# Tuning an antibody against ribosomal protein bS16

The target is small ribosomal subunit protein bS16 from Campylobacter fetus subsp. fetus.

Target sequence: MATVVRLTRMGRNKRPFYRIVVTDSRKRRDSGWIESIGYYNPMVEPEVVKVDADRLAYWKSVGAKLSDRVARITK

Starting antibody Fv, numbered sequentially along its heavy and light chains: VH: QVQLVQSGAEVKKPGASVKVSCKAFGYTFTDYAMHWVRQAPGQGLEWVGWIELDLGITRYAQKFQGRVTMTRDTSISTAYMELSRLRSDDTAVYYCARSPAITLSYMDSWGQGTMVTVSS VL: DIQMTQSPSSVSASVGDRVTIACQASQYIYFQLNWYQQRPGKAPQLLIYKANNLDSGVPSRFSGSGSGTDFTLTINSLQPEDFATYYCQQSSGDLWTFGGGTKLEIK

Folding the sequences together gives this model.
């Protein structure tokens, strides 16, 4: 099972807002997810990043790969 | 103690709009999303949509797209749902329910419900 | 949209019985399935979240199982206060749906 932590675009209202989700890397981006662990709003200054640190740590500990964008915003 | 208190019953004519409020107590309002769920008399639960209360981001079930607007006023910890162009099959009890905004996974506290009756 | 099918639509059982209620998703939803109890005239209440986690204060006679598309709610040793309607609900994305409900009547 290739598990990834990635961003998925929300709202379909033409404004970038993302949820930080755990999903199977073989599934389409608009499919459902294993779980949501946070959200990211790049459209405000400063940017808003909210993440459940314990859930992120768990998924990393079981081998989930973080996308480049998730890795950057959750440092 | 977590509590969601909704506005009172409404009677409306077809074509009108209704705005139901849901005031939150006992927790940090903006850490949650607010869902709206309705139940027609004798029927099951139907999800209307949610609003994330920190940022105001909304998602609506397809059937309500274009007729529902969800808003909030964080200064008074209150969420709103407005449903327009009412018709008789919109008669239902409308519930608000919260979910943690980060996980957005389940509704852990519910309001008492607001009866909206649409009749000619 | 993800359709949720509950069965049975109603069930009659006696105090002390074991009752099982099924819920099936039209597509894979992982563990993102919740159960709610609604007593007559009352708002729904969360029972079980993420397939098998009991909400705080829920008696241990309730349990949930399943993943993917097939889920069950089990009530062991049915009590008079368990007379209610039970709903499953999926949250495997940003658009949620409920099952049709199962009305539990106690003889």
């Amino acid at each position: 099972m290739a598990t990834v932590v990635r961003l998925t675009r929300m709202g379909r209202n033409k404004r970038p807002f993302y949820r930080i989700v755990v999903t199977d890397s073989r599934k389409r981006r608009d499919s459902g997810w294993i779980e949501s662990i946070g959200y990211y709003n790049p459209m405000v200054e400063p940017e808003v990043v909210k993440v459940d640190a314990d859930r992120l740590a768990y998924w990393k500990s079981v081998g989930a790969k973080l996308s480049d964008r998730v890795a950057r915003i959750t440092k | 103690q977590v509590q969601l208190v909704q506005s009172g019953a409404e009677v409306k004519k077809p074509g009108a709009s209704v705005k139901v409020s849901c005031k939150a107590f006992g927790y940090t309002f903006t850490d949650y999303a607010m869902h709206w769920v309705r139940q027609a008399p004798g029927q099951g639960l139907e999800w209307v949509g949610w609003i994330e209360l920190d940022l105001g981001i909304t998602r609506y079930a397809q059937k309500f797209q274009g007729r529902v607007t969800m808003t909030r006023d964080t200064s008074i910890s209150t969420a709103y749902m407005e449903l327009s162009r009412l018709r008789s099959d919109d008669t239902a009890v409308y519930y608000c329910a919260r979910s943690p905004a980060i996980t957005l996974s389940y509704m852990d506290s519910w309001g008492q419900g607001t009866m909206v009756t649409v009749s000619s | 949209d993800i359709q949720m099918t509950q069965s049975p639509s109603s069930v009659s059982a006696s105090v002390g019985d074991r009752v099982t209620i099924a819920c099936q998703a039209s597509q894979y939803i992982y563990f993102q399935l919740n159960w709610y109890q609604q007593r007559p005239g009352k708002a729904p209440q969360l029972l079980i979240y993420k397939a098998n986690n009991l909400d705080s204060g829920v008696p241990s006679r309730f349990s949930g199982s399943g993943s993917g598309t097939d889920f069950t709610l089990t009530i062991n040793s049915l009590q008079p206060e368990d007379f209610a309607t039970y709903y499953c609900q999926q949250s495997s994305g940003d658009l949620w749906t409920f099952g049709g409900g199962t009305k539990l009547e106690i003889k």

All structures and binding effects here are computed predictions, not measurements.

## Variant 1

What happens with isoleucine in place of heavy Glu52 and phenylalanine in place of both heavy Leu55 and Leu104?

Prediction: The variant ranks better and becomes the best design so far. Heavy Phe55 keeps leucine's contacts with target Phe17, Tyr39 and Asn41 and adds Val48. Heavy Phe104 reaches target Trp33 as well as Arg19, while heavy position 52 makes little contact either way. The rings may cover these partly aromatic surfaces more fully, though no swap is tested alone.

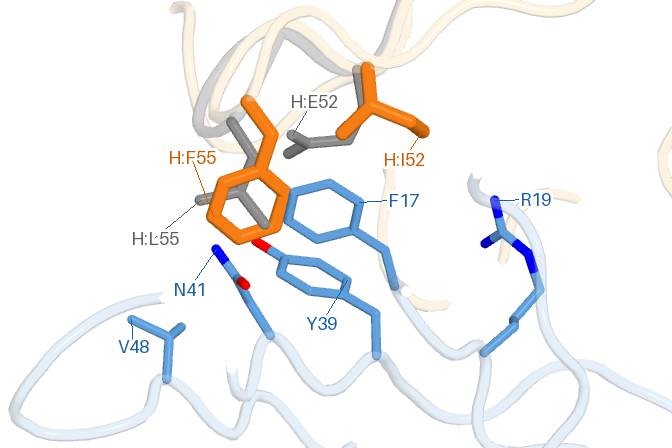
Phenylalanine in place of heavy Leu55 and isoleucine in place of heavy Glu52 (old gray, new orange), near target Phe17 and Tyr39 (blue). Here and below, any dashes link polar atoms that lie close in one sampled model; a bond that most other predictions lack is treated as absent in the text.

## Variant 2

How about aspartate in place of heavy Phe104, tyrosine in place of light Gln32 and leucine in place of light Gly93?

Prediction: It ranks far lower. Heavy Asp104 forms a salt bridge with target Arg19 but gives up Trp33. Both new light side chains add packing, which apparently cannot offset the missing ring and the contacts heavy Ile102 loses.

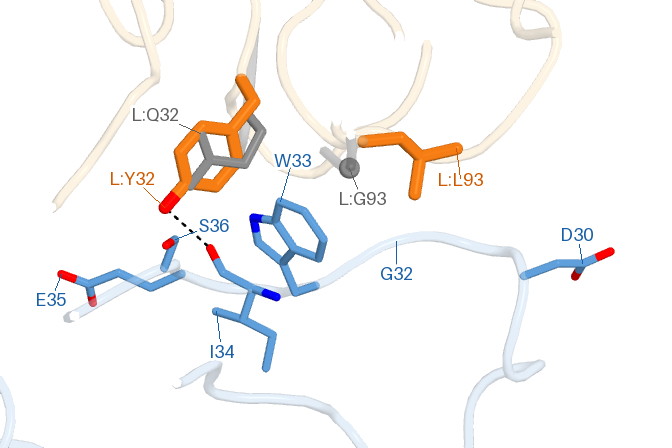
Tyrosine in place of light Gln32 and leucine in place of light Gly93, near target Gly32 and Ile34.

## Variant 3

What follows from glutamate in place of heavy Ile52, leucine in place of heavy Phe55 and phenylalanine in place of heavy Ile102?

Prediction: Predicted affinity falls. The backbone of heavy Ile102 hydrogen-bonds to target Ser36 and Gly38; phenylalanine loses both bonds, perhaps because its bulk displaces the loop. Heavy Leu55 retains only target Phe17.

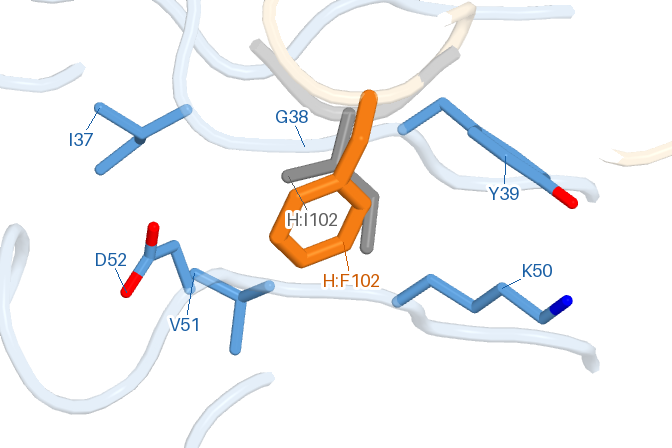
Phenylalanine in place of heavy Ile102, near target Gly38 and Lys50.

## Variant 4

What do glutamine in place of heavy Ile52, methionine in place of light Tyr30 and threonine in place of light Ser92 do?

Prediction: The ranking barely moves. Light Met30 keeps target Ile34 but loses Lys27 and Trp33, while light Thr92 adds a hydrogen bond to that tryptophan. Gains and losses may cancel.

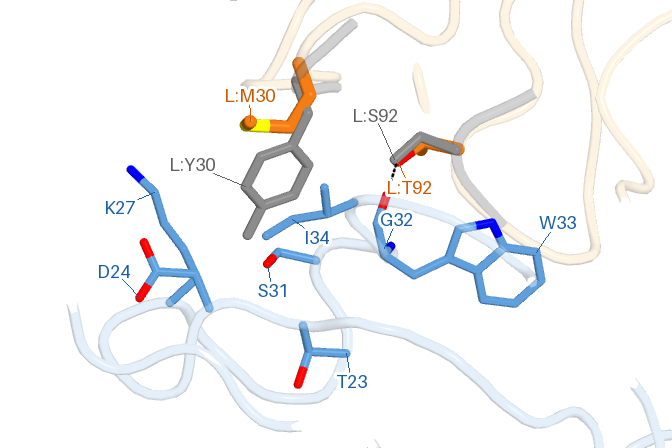
Methionine in place of light Tyr30 and threonine in place of light Ser92, near target Trp33 and Ile34.

## Variant 5

How does the design fare with asparagine in place of heavy Phe104, glutamine in place of light Ser92 and valine in place of light Gly93?

Prediction: These swaps are predicted to weaken binding greatly. Heavy Phe104 rests against target Arg19 and Trp33, whereas the smaller, polar asparagine only grazes Arg19. A new hydrogen bond from light Gln92 to the backbone of target Ser31 seems poor compensation.

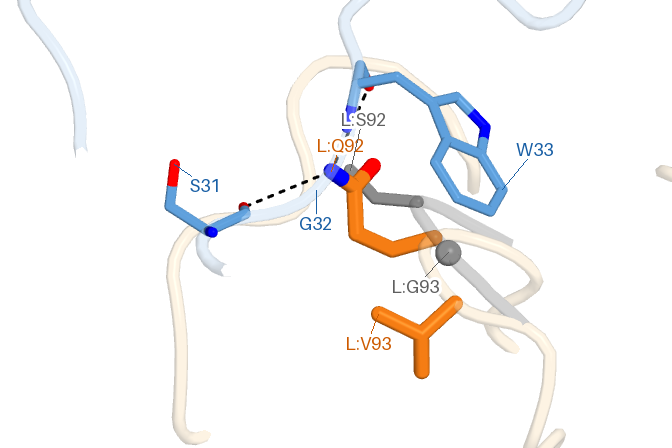
Glutamine in place of light Ser92 and valine in place of light Gly93, near target Ser31 and Trp33.

## Variant 6

What about tryptophan in place of heavy Ala101, glutamine in place of light Tyr30 and valine in place of light Asp94?

Prediction: Predicted affinity falls sharply. Heavy Trp101 gains broad packing, but light Gln30 loses target Lys27 and Trp33, and light Val94 cannot keep the salt bridge to target Arg19. Heavy Ile102 also sheds contacts, suggesting that its larger neighbor crowds it.

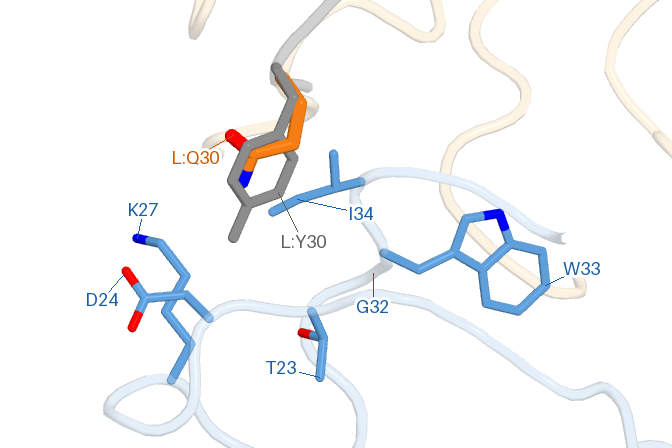
Glutamine in place of light Tyr30, near target Lys27, Trp33 and Ile34.

## Variant 7

What comes of valine in place of heavy Ile57, serine in place of heavy Thr103 and tryptophan in place of heavy Phe104?

Prediction: This variant ranks worse. Heavy Val57 and Ser103 change little locally, and heavy Trp104 adds target Met10 to the existing contacts. However, salt bridges from light Lys50 to target Glu35 and light Asp94 to target Arg19 disappear, so the larger ring may disturb the fit.

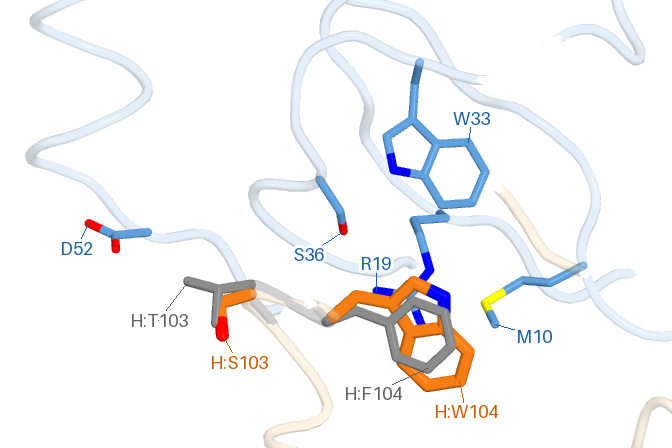
Tryptophan in place of heavy Phe104 and serine in place of heavy Thr103, near target Arg19 and Ser36.

## Variant 8

What is the effect of phenylalanine in place of both heavy Ala101 and light Asp94, with glutamine in place of heavy Phe104?

Prediction: The combination is predicted to diminish binding. Both new rings find target Met10, but light position 94 loses its salt bridge. Heavy Gln104 hydrogen-bonds to target Arg19 while leaving Trp33. Aromatic groups nearby do not appear to substitute for heavy Phe104.

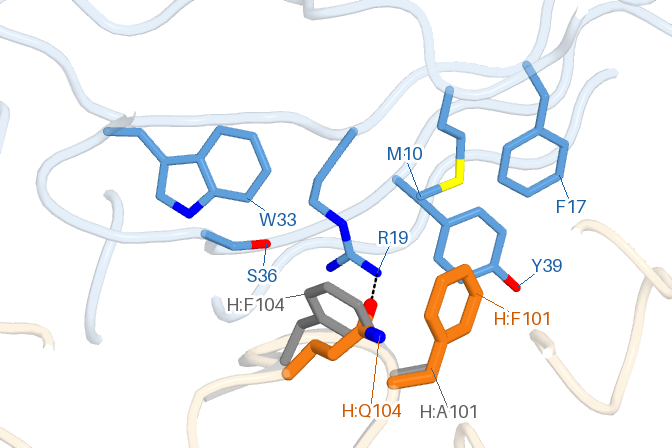
Phenylalanine in place of heavy Ala101 and glutamine in place of heavy Phe104, near target Arg19 and Trp33.

## Variant 9

How about tyrosine in place of heavy Phe55, methionine in place of heavy Ile57 and histidine in place of light Lys50?

Prediction: It ranks lower. Heavy Tyr55 hydrogen-bonds to target Asn41 but leaves Tyr39 and Val48. Light His50, shorter and mostly uncharged, loses the salt bridge to target Glu35. These losses probably outweigh the extra packing of heavy Met57.

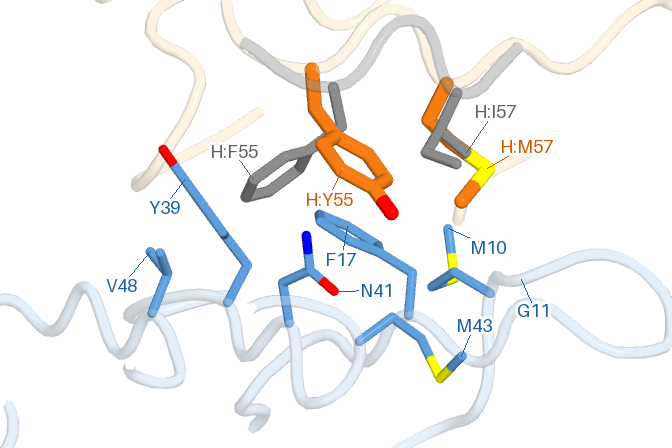
Tyrosine in place of heavy Phe55 and methionine in place of heavy Ile57, near target Phe17 and Asn41.

## Variant 10

What happens with asparagine in place of heavy Ile57, glutamine in place of light Asp55 and alanine in place of light Ser92?

Prediction: Predicted affinity holds roughly steady. Heavy Asn57 still meets target Phe17, and light position 55 makes no lasting contact. Light Ala92 lacks serine's hydroxyl but keeps the backbone hydrogen bond to target Trp33, suggesting that the hydroxyl is dispensable.

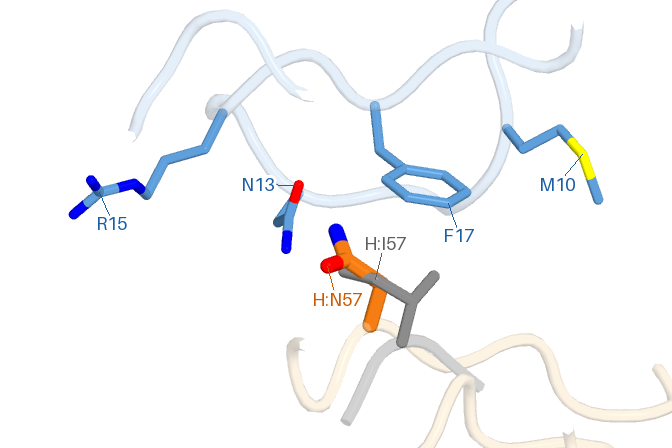
Asparagine in place of heavy Ile57, near target Phe17.

## Variant 11

What follows from leucine in place of both heavy Phe55 and Phe104, with phenylalanine in place of heavy Ile102?

Prediction: The design ranks far worse. Heavy Leu55 loses target Phe17 and Asn41, and heavy Leu104 loses target Trp33. Heavy Phe102 keeps its backbone hydrogen bonds this time but leaves target Ile37 and Tyr39, so reduced packing is a plausible cause.

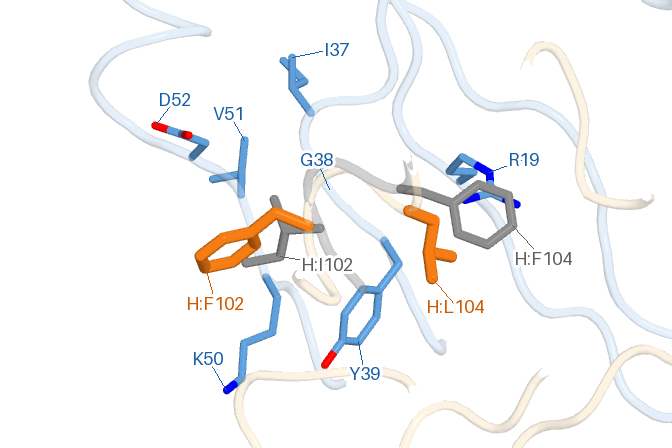
Phenylalanine in place of heavy Ile102 and leucine in place of heavy Phe104, near target Arg19 and Gly38.

## Variant 12

What do glutamate in place of both heavy Asp54 and light Asp94, and threonine in place of light Gly93, do?

Prediction: Predicted affinity rises, making this the best design so far. Heavy Asp54 only brushes target Tyr39; glutamate hydrogen-bonds to it and forms a salt bridge with target Lys50. Light Glu94 trades the salt bridge to target Arg19 for contact with Met10 and a hydrogen bond to the Gly11 backbone. Light Thr93 makes little contact, so glutamate's longer reach may be what helps.

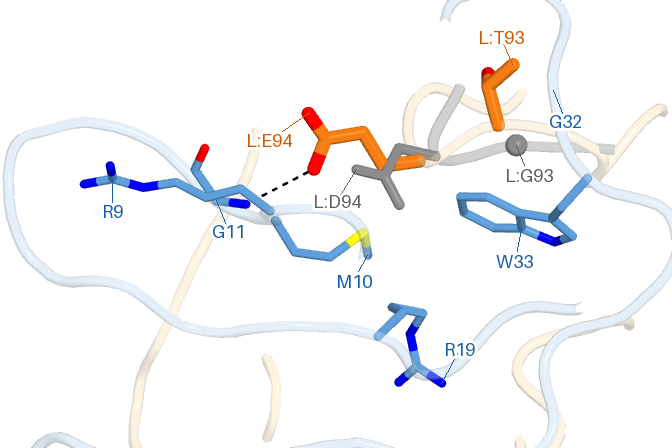
Glutamate in place of light Asp94 and threonine in place of light Gly93, near target Met10 and Gly11.

## Variant 13

What about isoleucine in place of heavy Phe104, tyrosine in place of light Ser91 and leucine in place of light Glu94?

Prediction: Together they are predicted to weaken binding. Heavy Ile104 gains target Ser36 but loses Met10 and Trp33, and light Leu94 forfeits the hydrogen bond to target Gly11. Either loss could matter. Light Tyr91 keeps serine's backbone contact.

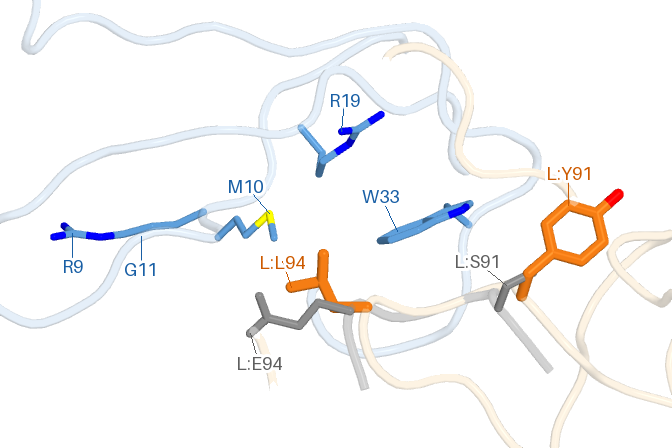
Leucine in place of light Glu94 and tyrosine in place of light Ser91, near target Gly11 and Trp33.

## Variant 14

What comes of tryptophan in place of heavy Ile57, tyrosine in place of heavy Ala101 and aspartate in place of light Tyr30?

Prediction: It ranks much lower. Light Tyr30 lies against target Asp24, Lys27, Trp33 and Ile34; aspartate scarcely reaches Ile34 and may be repelled by Asp24. The new heavy-chain rings add contacts with target Arg15 and Phe17, but could also crowd the interface.

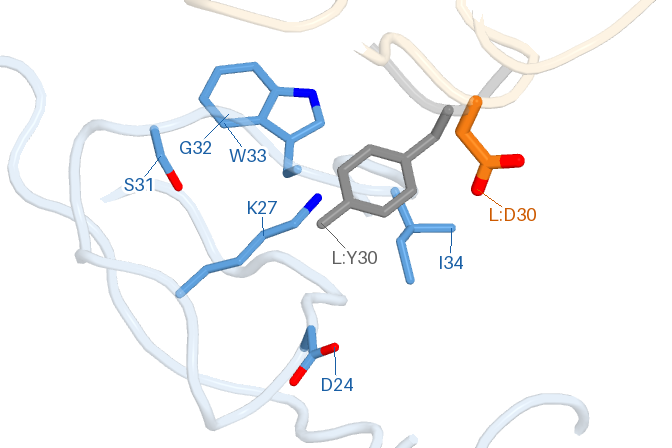
Aspartate in place of light Tyr30, near target Asp24, Lys27 and Ile34.

## Variant 15

How does the design fare with tyrosine in place of heavy Ala33, asparagine in place of heavy Ile57 and valine in place of light Ser92?

Prediction: These swaps are predicted to boost binding and carry forward into the best design so far. Heavy Tyr33 hydrogen-bonds to target Arg19, where alanine makes no lasting contact. Light Val92 trades a side-chain hydrogen bond for packing against target Gly32. These gains seem to outweigh the looser contact of heavy Asn57 with target Phe17 and the loss of heavy Glu54's salt bridge.

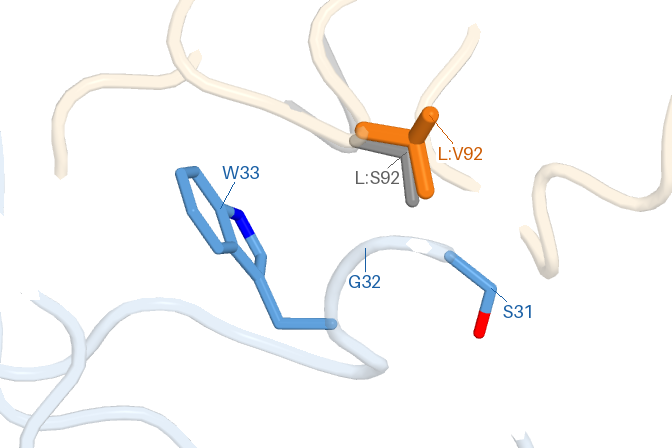
Valine in place of light Ser92, near target Gly32 and Trp33.

## Variant 16

What is the effect of methionine in place of heavy Ile52, alanine in place of light Val92 and aspartate in place of light Glu94?

Prediction: The ranking is essentially unchanged. Heavy Met52 adds target Tyr39, perhaps balancing the shorter light side chains, which lose target Gly32 and Gly11.

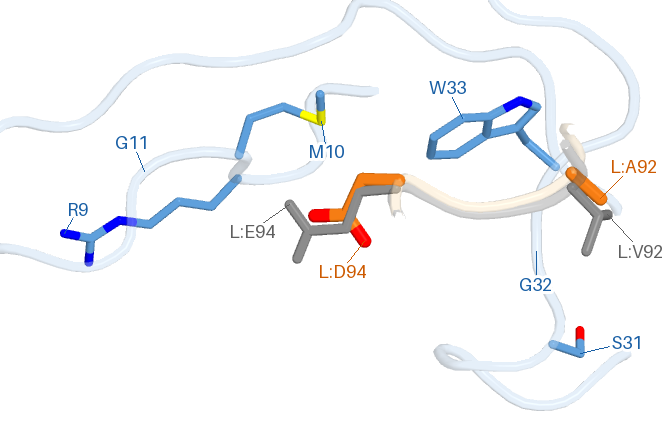
Aspartate in place of light Glu94 and alanine in place of light Val92, near target Gly11 and Gly32.

## Variant 17

How about isoleucine in place of heavy Tyr33, arginine in place of heavy Ile102 and aspartate in place of light Gln32?

Prediction: Predicted affinity falls steeply. The replaced residues hydrogen-bond to target Arg19, Gly38 and Ile34. The new complex cannot be modelled reliably, so its contacts offer no explanation.

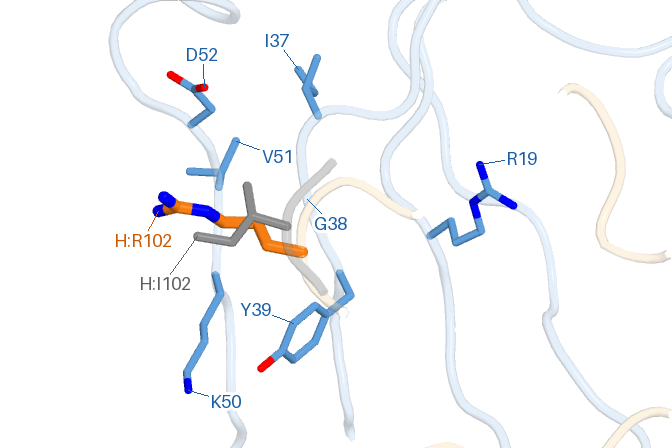
Arginine in place of heavy Ile102, with target Arg19, Gly38 and Asp52.

## Variant 18

What happens with aspartate in place of heavy Pro100, glutamine in place of light Asp55 and alanine in place of light Val92?

Prediction: It ranks about level. The first two positions have no stable hold on the target before or after. Light Ala92 loses target Gly32 but preserves the backbone hydrogen bond to Trp33, which may suffice.

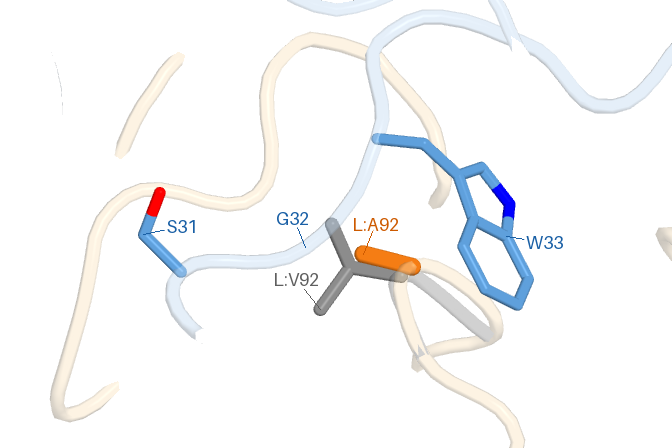
Alanine in place of light Val92, near target Gly32 and Trp33.

## What this target wants

The overall best is variant 15, which combines its swaps with those of variants 1 and 12. It ranks far higher than the start and has a confidently predicted interface.

Final sequence: VH: QVQLVQSGAEVKKPGASVKVSCKAFGYTFTDYYMHWVRQAPGQGLEWVGWIILEFGNTRYAQKFQGRVTMTRDTSISTAYMELSRLRSDDTAVYYCARSPAITFSYMDSWGQGTMVTVSS VL: DIQMTQSPSSVSASVGDRVTIACQASQYIYFQLNWYQQRPGKAPQLLIYKANNLDSGVPSRFSGSGSGTDFTLTINSLQPEDFATYYCQQSVTELWTFGGGTKLEIK

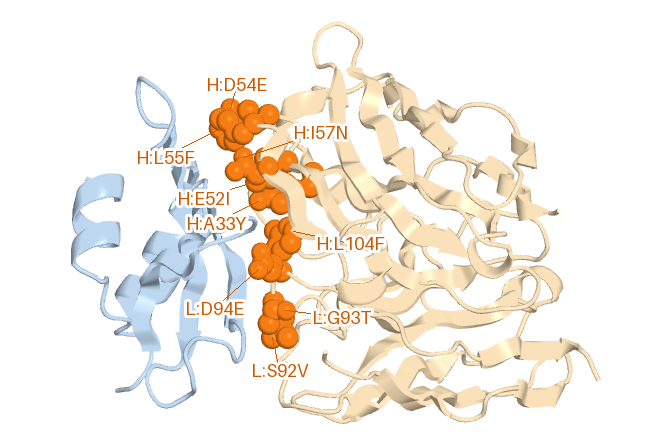
The final complex, with the target pale blue, the antibody pale orange and side chains changed from the start as orange spheres.

Because swaps come in groups, preferences at single positions are inferences. The predictions favor phenylalanine at heavy 55, against target Phe17, Tyr39 and Val48, and at heavy 104, against target Met10, Arg19 and Trp33. They favor small heavy Ala101 and aliphatic Ile102, whose backbones hydrogen-bond to the target, and a large, mostly nonpolar side chain at light 30.

Around this core, they favor side chains long enough to form hydrogen bonds: heavy Tyr33 to target Arg19, heavy Glu54 to target Tyr39 and light Gln32 to target Ile34. Light 94 suits either acidic residue, and light 92 accepts several compact ones.

The predictions argue against replacing heavy Phe55, Ile102 or Phe104, and against a ring at heavy 101, glutamine or aspartate at light 30, or a hydrophobic residue at light 94. Extra packing at one position often comes with lost contacts elsewhere.